An antibody Fv against the FAD assembly factor SdhE

The starting design is an antibody Fv modelled against a largely helical face of SdhE from Candidatus Deianiraea vastatrix, with its heavy-chain loops making most of the contact. Every structure and outcome we discuss comes from prediction, and none has been measured.

The target sequence is: MDDKVKKLIYQSSHRGCKETDFLLTNFAQENCINMSERELKVYEEFLSENDWDIYNWIVTNSNYEERYSFIIRGIYNNINVQKL

The starting Fv is: VH: DVQLQESGPSLVKPSQTLSLTCSVTGDLMKPLFWSWIRKFPGNRLEYMGFVYINGQTDYNPSLKSRISITRDTSKNQYYLDLNSVTTEDTATYYCANMMQGYWGQGTLVTVSA VL: DIVLTQSPATLSVTPGNSVSLSCRASQSVGNDLHWYQQKSHESPRLLIKYASTLLSGIPSRFSGSGSGTDFTLSINSVETEDFGMYFCQQDSGDTKTFGGGTKLEIK

This is the structural model for those sequences.
């Protein structure tokens, strides 16, 4: 596993905000290994955003930069699988 | 508009379990995290914990031995159980989605013999 | 737990005057400090997130500043609807904590 991929997976689950840790962990573990170099750079920039903003983008599926759409929609779809 | 409403008994005896329900209604996106917060006499607020939509929880360490937060997503209901209550647990209890800024109206629970 | 100390406990003001409310953290919270208003018979209302970001629909007379341990909520030209309790809340430590609150009341 690439060292950059391992770093981003770690950062996705160690944010200090437990709500976003819960939201991002599975997505990162399942998807970061398959991201292109461009997507990994975008994901790294996404992880620099504020947790409350990230949360609200995911729950509304709106108001985020289009370059983040593969992240937000991926997490939004993952949440739908968890609904029971 | 989003409506959150707490319900349950307003009076609980010491040593019993305080049990509350949060019902979510209205034109809603379903929040992923449901938090419970309480306000003591004298206006002190305390975060109690949350439940995530998949059932995982986070609890205030001060309450971890006594608290249980659960959910029934099919009913849009979220539950607080606080075991072994004392008069110090008398407070107004709120359910909330803190990150979206949605709060219930609150329900006063008095713990008294 | 991170202790948030708010001062003053009560602040009396004539409408039209400006005020500042203080919140001090027992250790650094970076910018992970949020402000709430609670009026009588109402639930808490989130005003400011991340020290200085005003939520949509909150009047521009509210502003926030600070980082680390010292934070300020400012209300420029207080209006009668602003009276009530104000709480700070942090989301940086092991658990979320709130300050003890400042009561803003009419002079």

Binder residues carry H: for the heavy chain or L: for the light, and residues without a prefix belong to the target. Numbering runs sequentially along each chain.

In the starting model, H:Phe33, H:Phe50 and H:Tyr52 gather around Phe22, while H:Leu32, H:Met99 and H:Gln100 lie against Tyr55. The light chain covers Trp52. Two neighbouring charges on the target find partners, Lys18 in H:Asp58 and Glu19 in L:Lys96. We compare each variant with the parent sequence, meaning the best design up to that point.

We begin with alanine in place of H:Leu32 and tyrosine in place of H:Phe50. The variant underperforms in silico. The leucine lay against Tyr55 and Ile79, and the phenylalanine against Lys18, Glu19 and Phe22. The variant yields no reliable pose, so we cannot see what becomes of those contacts or say which substitution is responsible. We keep the starting design.

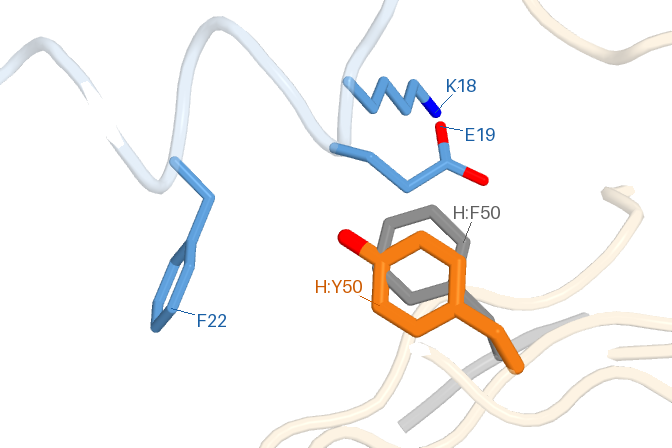
Tyrosine in place of H:Phe50 beside Lys18, Glu19 and Phe22, with the old side chain gray, the new one orange and target residues blue. The close-ups each come from a single predicted structure, whose polar contacts are dashed; the text follows the consensus of the predictions, so the two can differ.

With serine in place of H:Met29, in CDR-H1, predicted affinity rises. The methionine rested on Val59 and Thr60, whereas the serine makes a backbone hydrogen bond to Lys83. A few contacts elsewhere disappear, including the hydrogen bond from H:Asn97 to Tyr55. Perhaps a smaller side chain lets the loop settle more comfortably. This becomes the parent sequence.

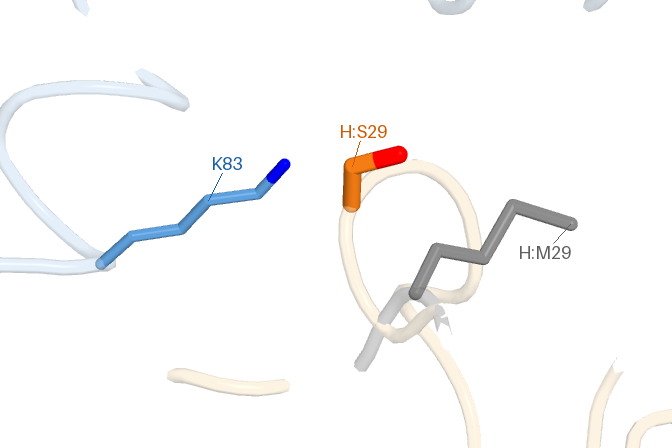
Serine in place of H:Met29 near Lys83, with the old binder laid onto the new pose.

Next come threonine in place of H:Lys30 and aspartate in place of H:Gln56. The predicted effect is positive. The lysine only grazed the target, while threonine sets its short, branched side chain against Val59. In CDR-H2, the aspartate mostly gives up the glutamine's contact with Phe22, but H:Asp58 now reaches that ring, and L:Asp91 gains a backbone hydrogen bond with Cys17. We cannot divide the credit, and both substitutions are carried forward.

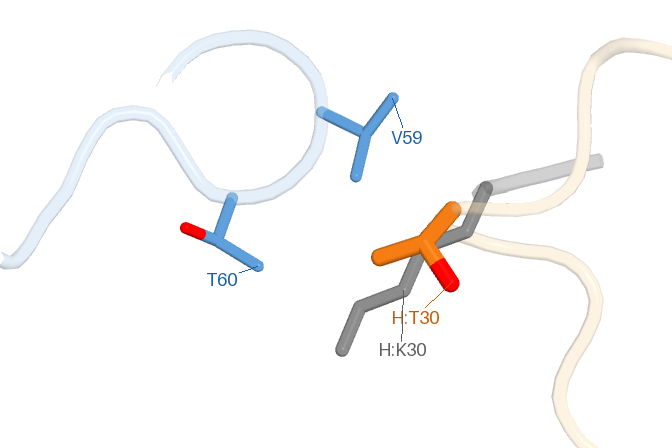
Threonine in place of H:Lys30, shown with Val59 and Thr60.

Put tyrosine in place of H:Asp58, and predicted affinity falls. The aspartate touched Phe22 and formed a salt bridge with Lys18. Tyrosine still leans on the lysine but keeps neither of those interactions, and two light-chain backbone hydrogen bonds go too. Losing the charge pair is a likely cost, evidently not repaid by new contacts elsewhere. The aspartate stays.

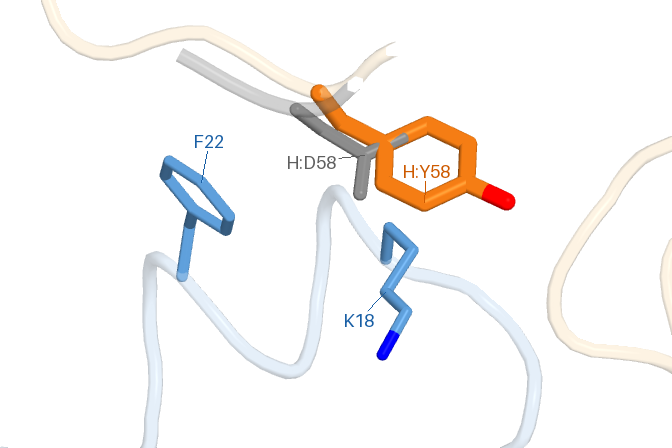
Tyrosine in place of H:Asp58, shown with Lys18 and Phe22.

Now we pair leucine in place of H:Ile53 with tyrosine in place of H:Asp58. This variant underperforms in silico. Position 53 shifts its contact from Lys83 to Gln82, and the Lys18 salt bridge is again absent. The tyrosine was unfavorable alone, so we learn little about the leucine except that it does not rescue the variant.

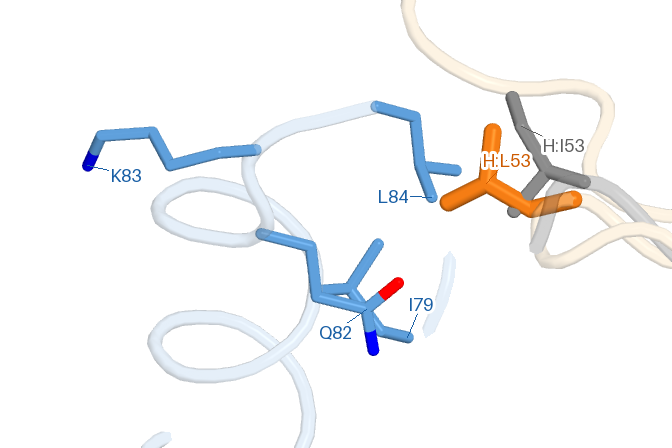
Leucine in place of H:Ile53, shown with Ile79, Gln82, Lys83 and Leu84.

With tyrosine in place of H:Ile53 and glutamate in place of H:Gln100, the variant outperforms the parent sequence in silico. The tyrosine trades Lys83 for Ile79, a good hydrophobic partner for a ring. In CDR-H3, glutamate keeps the glutamine's packing against Tyr55 and adds a hydrogen bond, as suits a carboxylate beside a phenolic hydroxyl. H:Asp56 also settles against Phe22, while H:Ser29 and H:Tyr52 lose their hydrogen bonds to Lys83 and Gln82. Either substitution could be driving the gain, and both enter the parent sequence.

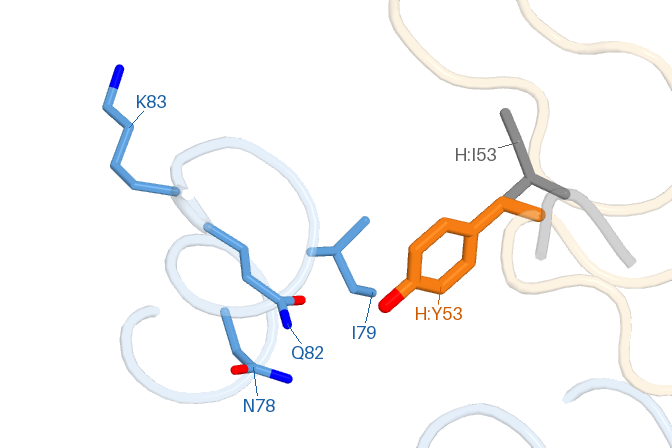
Tyrosine in place of H:Ile53, shown with Asn78, Ile79, Gln82 and Lys83.

Isoleucine in place of H:Phe33 makes predicted affinity fall sharply. The CDR-H1 ring spanned Glu19, Phe22, Leu23 and Tyr55, bridging separate target helices. Isoleucine reaches only Glu19 and Tyr55, and hydrogen bonds gained elsewhere do not compensate. Since this is a lone substitution, we can infer that hydrophobicity is insufficient here and that the breadth of the ring probably matters. Phenylalanine stays.

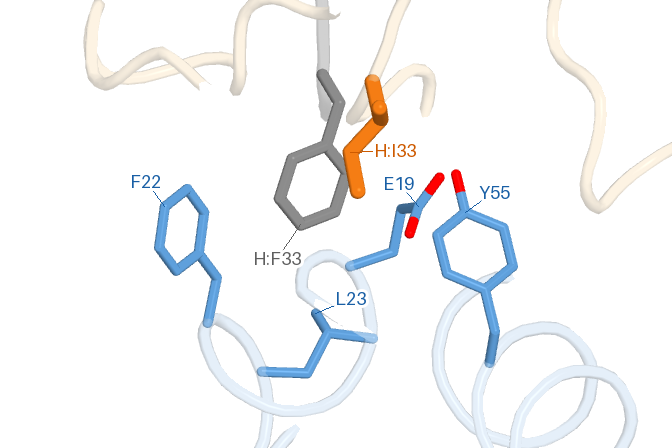
Isoleucine in place of H:Phe33, shown with Glu19, Phe22, Leu23 and Tyr55.

In CDR-L3, glycine in place of L:Asp94 leaves predicted affinity about the same. The backbone hydrogen bond to Lys18 fades to a glancing contact, which suggests that this bond contributes little. The parent sequence is unchanged.

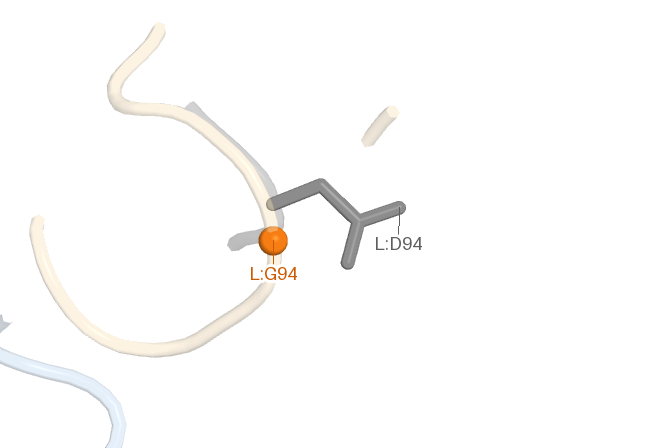
Glycine in place of L:Asp94, with no target residue near enough to be drawn.

For tyrosine in place of H:Thr30 together with serine in place of H:Thr57, the predicted effect is strongly negative. Tyrosine still touches Val59, and position 57 remains at the fringe of Phe22, but H:Leu32 loses its own contact with Val59. A bulky ring might displace that neighbour, though the contacts hardly explain so large a drop. Neither substitution is kept.

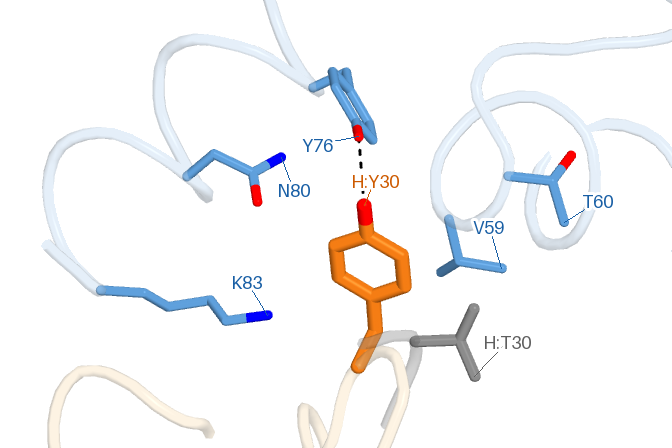
Tyrosine in place of H:Thr30, shown with Val59, Thr60, Tyr76, Asn80 and Lys83.

Leucine in place of H:Phe33, with valine in place of L:Thr53, underperforms by a wide margin in silico. Like isoleucine, leucine holds Glu19 and Tyr55 but lets go of Phe22 and Leu23. The CDR-L2 threonine only brushed Trp52, and valine makes no consistent contact. The missing ring is the likelier cause, and we set the pair aside.

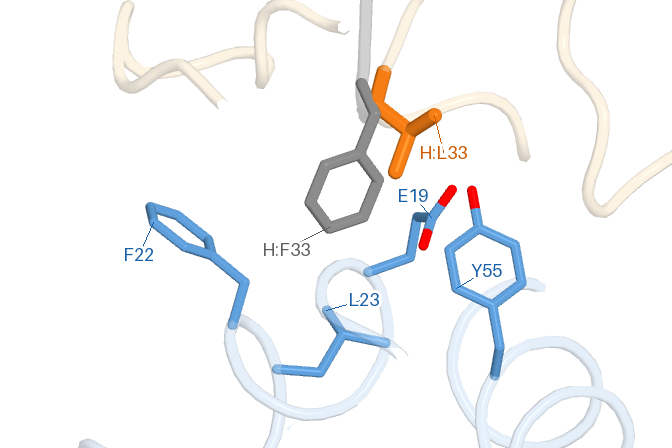
Leucine in place of H:Phe33, shown with Glu19, Phe22, Leu23 and Tyr55.

With valine in place of L:Ser92, the predicted effect is neutral. Both residues just skim Gly16, in a target loop, so the added hydrophobic surface apparently has little to bury itself against. We retain serine.

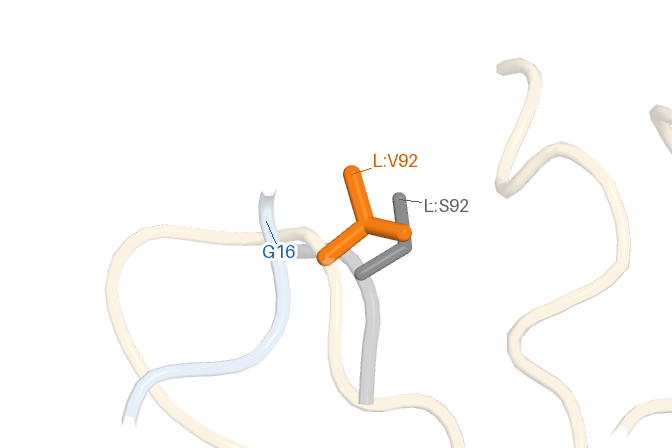
Valine in place of L:Ser92, shown with Gly16.

Take isoleucine in place of H:Leu32 and methionine in place of H:Phe33. Predicted affinity falls steeply. The isoleucine preserves the contacts with Val59 and Ile79 and adds Leu23. Methionine reaches Glu19 and Leu23 but misses Phe22 and Tyr55. That points toward position 33, where a flexible chain seems a poor stand-in for a flat ring, although the substitutions are not separated. The parent sequence stands.

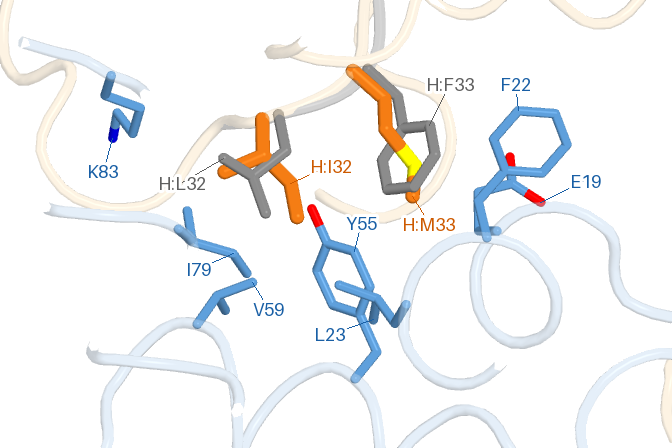
Isoleucine in place of H:Leu32 and methionine in place of H:Phe33, shown with Glu19, Phe22, Leu23, Tyr55, Val59 and Ile79.

Arginine in place of H:Asp56 and phenylalanine in place of H:Met99 have a negative predicted effect. Arginine lies against Phe22 as the aspartate did. Phenylalanine keeps the methionine's contacts with Cys17, Glu19 and Tyr55 and extends to Asp51 and Trp52. The contacts offer no explanation, and they remind us that touching more of the target need not help. We keep neither.

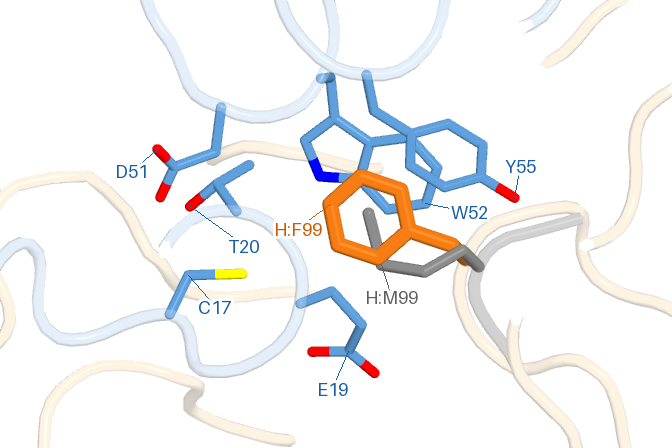
Phenylalanine in place of H:Met99, shown with Cys17, Glu19, Thr20, Asp51, Trp52 and Tyr55.

With arginine in place of H:Phe33 and glutamate in place of H:Asp58, the variant underperforms heavily in silico. Glutamate preserves the Lys18 salt bridge, and arginine forms a new one with Glu19. However, both positions lose Phe22, as does H:Phe50, and position 33 also loses Leu23 and Tyr55. The added charge pair and new backbone hydrogen bonds appear to be a poor exchange for that packing, and the variant is dropped.

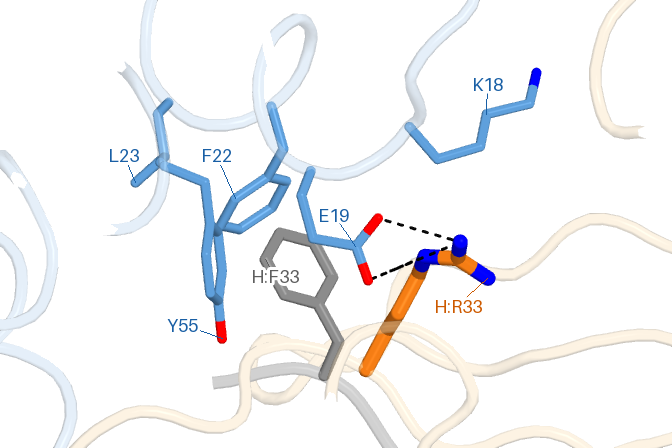
Arginine in place of H:Phe33, shown with Lys18, Glu19, Phe22, Leu23 and Tyr55.

Predicted affinity falls with isoleucine in place of H:Thr30 and glycine in place of H:Asp56. The isoleucine leaves Val59 and merely grazes Lys83, while glycine, lacking a side chain, scarcely meets Phe22. Either loss could account for the result, so threonine and aspartate remain.

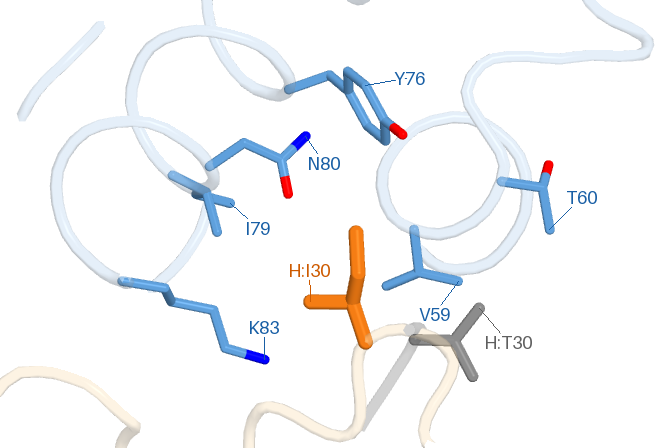
Isoleucine in place of H:Thr30, shown with Val59, Thr60, Tyr76, Ile79, Asn80 and Lys83.

Consider arginine in place of H:Leu32 with tryptophan in place of L:Tyr50. The predicted effect is strongly negative. Tryptophan keeps Asp51 and Trp52 and adds Asn50. Arginine keeps Val59 but loses Ile79, while H:Tyr53 also loses Ile79 and H:Tyr52 loses Leu23. A charge introduced into this hydrophobic patch plausibly unsettles its neighbours, though we cannot rule out a cost from the tryptophan. Neither is carried forward.

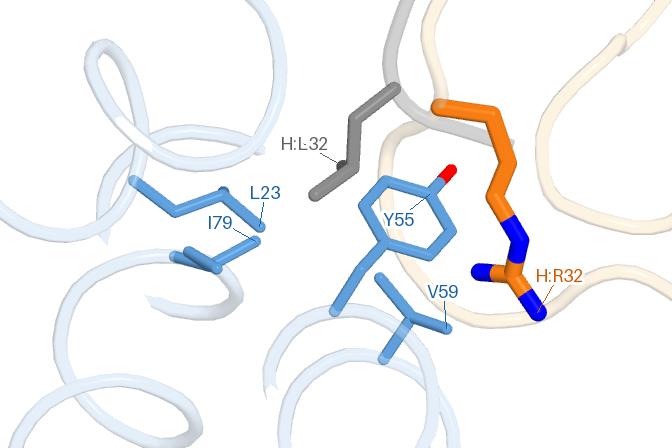
Arginine in place of H:Leu32, shown with Leu23, Tyr55, Val59 and Ile79.

Glutamate in place of L:Asp94 performs on a par with the parent sequence in silico. The hydrogen bond to Lys18 survives, as is reasonable for one made through the backbone. Together with the glycine result, this suggests that the side chain matters little. Aspartate stays.

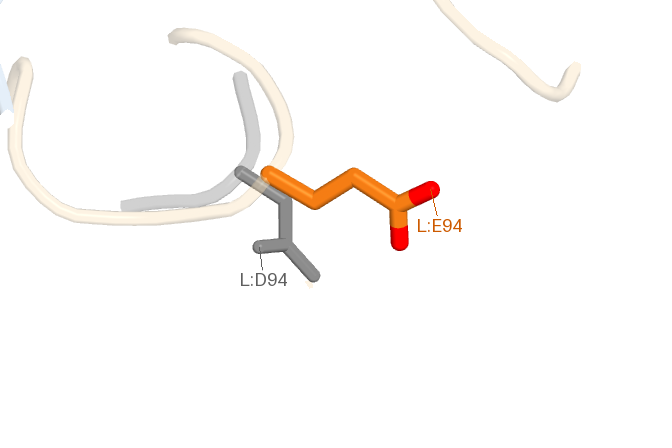
Glutamate in place of L:Asp94, with no target residue within drawing range.

With asparagine in place of L:Asp32, in CDR-L1, predicted affinity is essentially unchanged. The aspartate sat near the like charge of Asp51, and the neutral amide only brushes Asp51 and Arg15. Any repulsion was probably mild, and the substitution is not adopted.

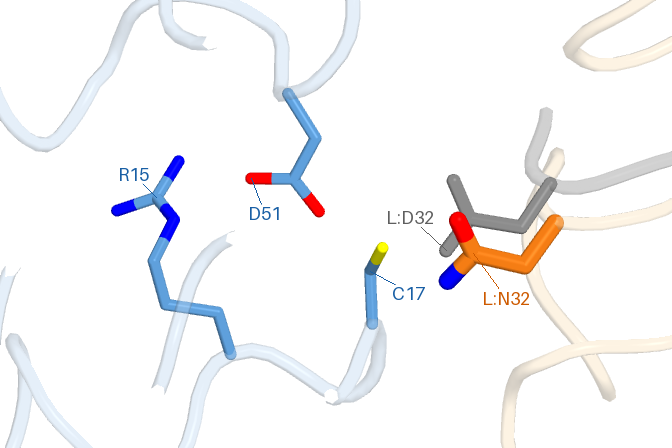
Asparagine in place of L:Asp32, shown with Arg15, Cys17 and Asp51.

The best design overall therefore carries H:Ser29, H:Thr30, H:Tyr53, H:Asp56 and H:Glu100, with the light chain untouched. It far outperforms the starting design in silico, and its interface is predicted with confidence.

Its sequence is: VH: DVQLQESGPSLVKPSQTLSLTCSVTGDLSTPLFWSWIRKFPGNRLEYMGFVYYNGDTDYNPSLKSRISITRDTSKNQYYLDLNSVTTEDTATYYCANMMEGYWGQGTLVTVSA VL: DIVLTQSPATLSVTPGNSVSLSCRASQSVGNDLHWYQQKSHESPRLLIKYASTLLSGIPSRFSGSGSGTDFTLSINSVETEDFGMYFCQQDSGDTKTFGGGTKLEIK

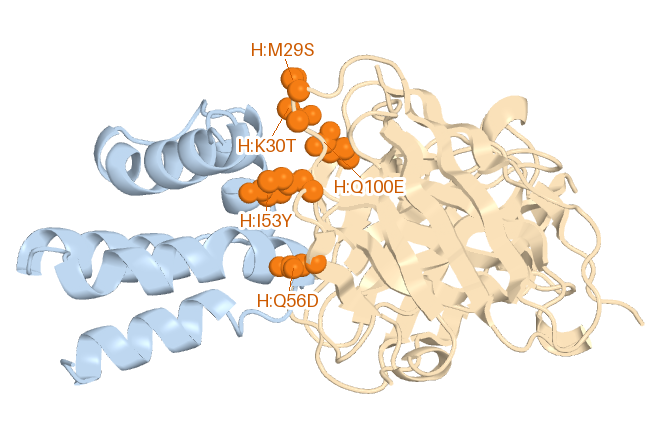
The whole final complex, with the target pale blue, the binder pale orange and side chains that differ from the start as orange spheres.

So what does this target want from a binder? Above all, the predictions favor phenylalanine at H:33, spanning Glu19, Phe22, Leu23 and Tyr55, with H:Phe50 and H:Tyr52 completing the aromatic cluster around Phe22. They favor hydrophobic cover for Val59 and Ile79, supplied by H:Leu32 and H:Tyr53, and small side chains at H:29 and H:30. Around this core, the preferred model has aspartate at H:58 facing Lys18, L:Lys96 facing Glu19, H:Met99 and a hydrogen-bonding H:Glu100 against Tyr55, H:Asp56 beside Phe22, and L:Lys49 and L:Tyr50 over Trp52. Several of these preferences rest on paired substitutions, and some positions were never varied.

The predictions argue against aliphatic or charged replacements for H:Phe33 and against trading the Lys18 salt bridge for a ring. More tentatively, they disfavor a charge at H:32 and added bulk at H:30 or H:99. The peripheral positions L:32, L:92 and L:94 tolerate the substitutions tried, with no predicted gain.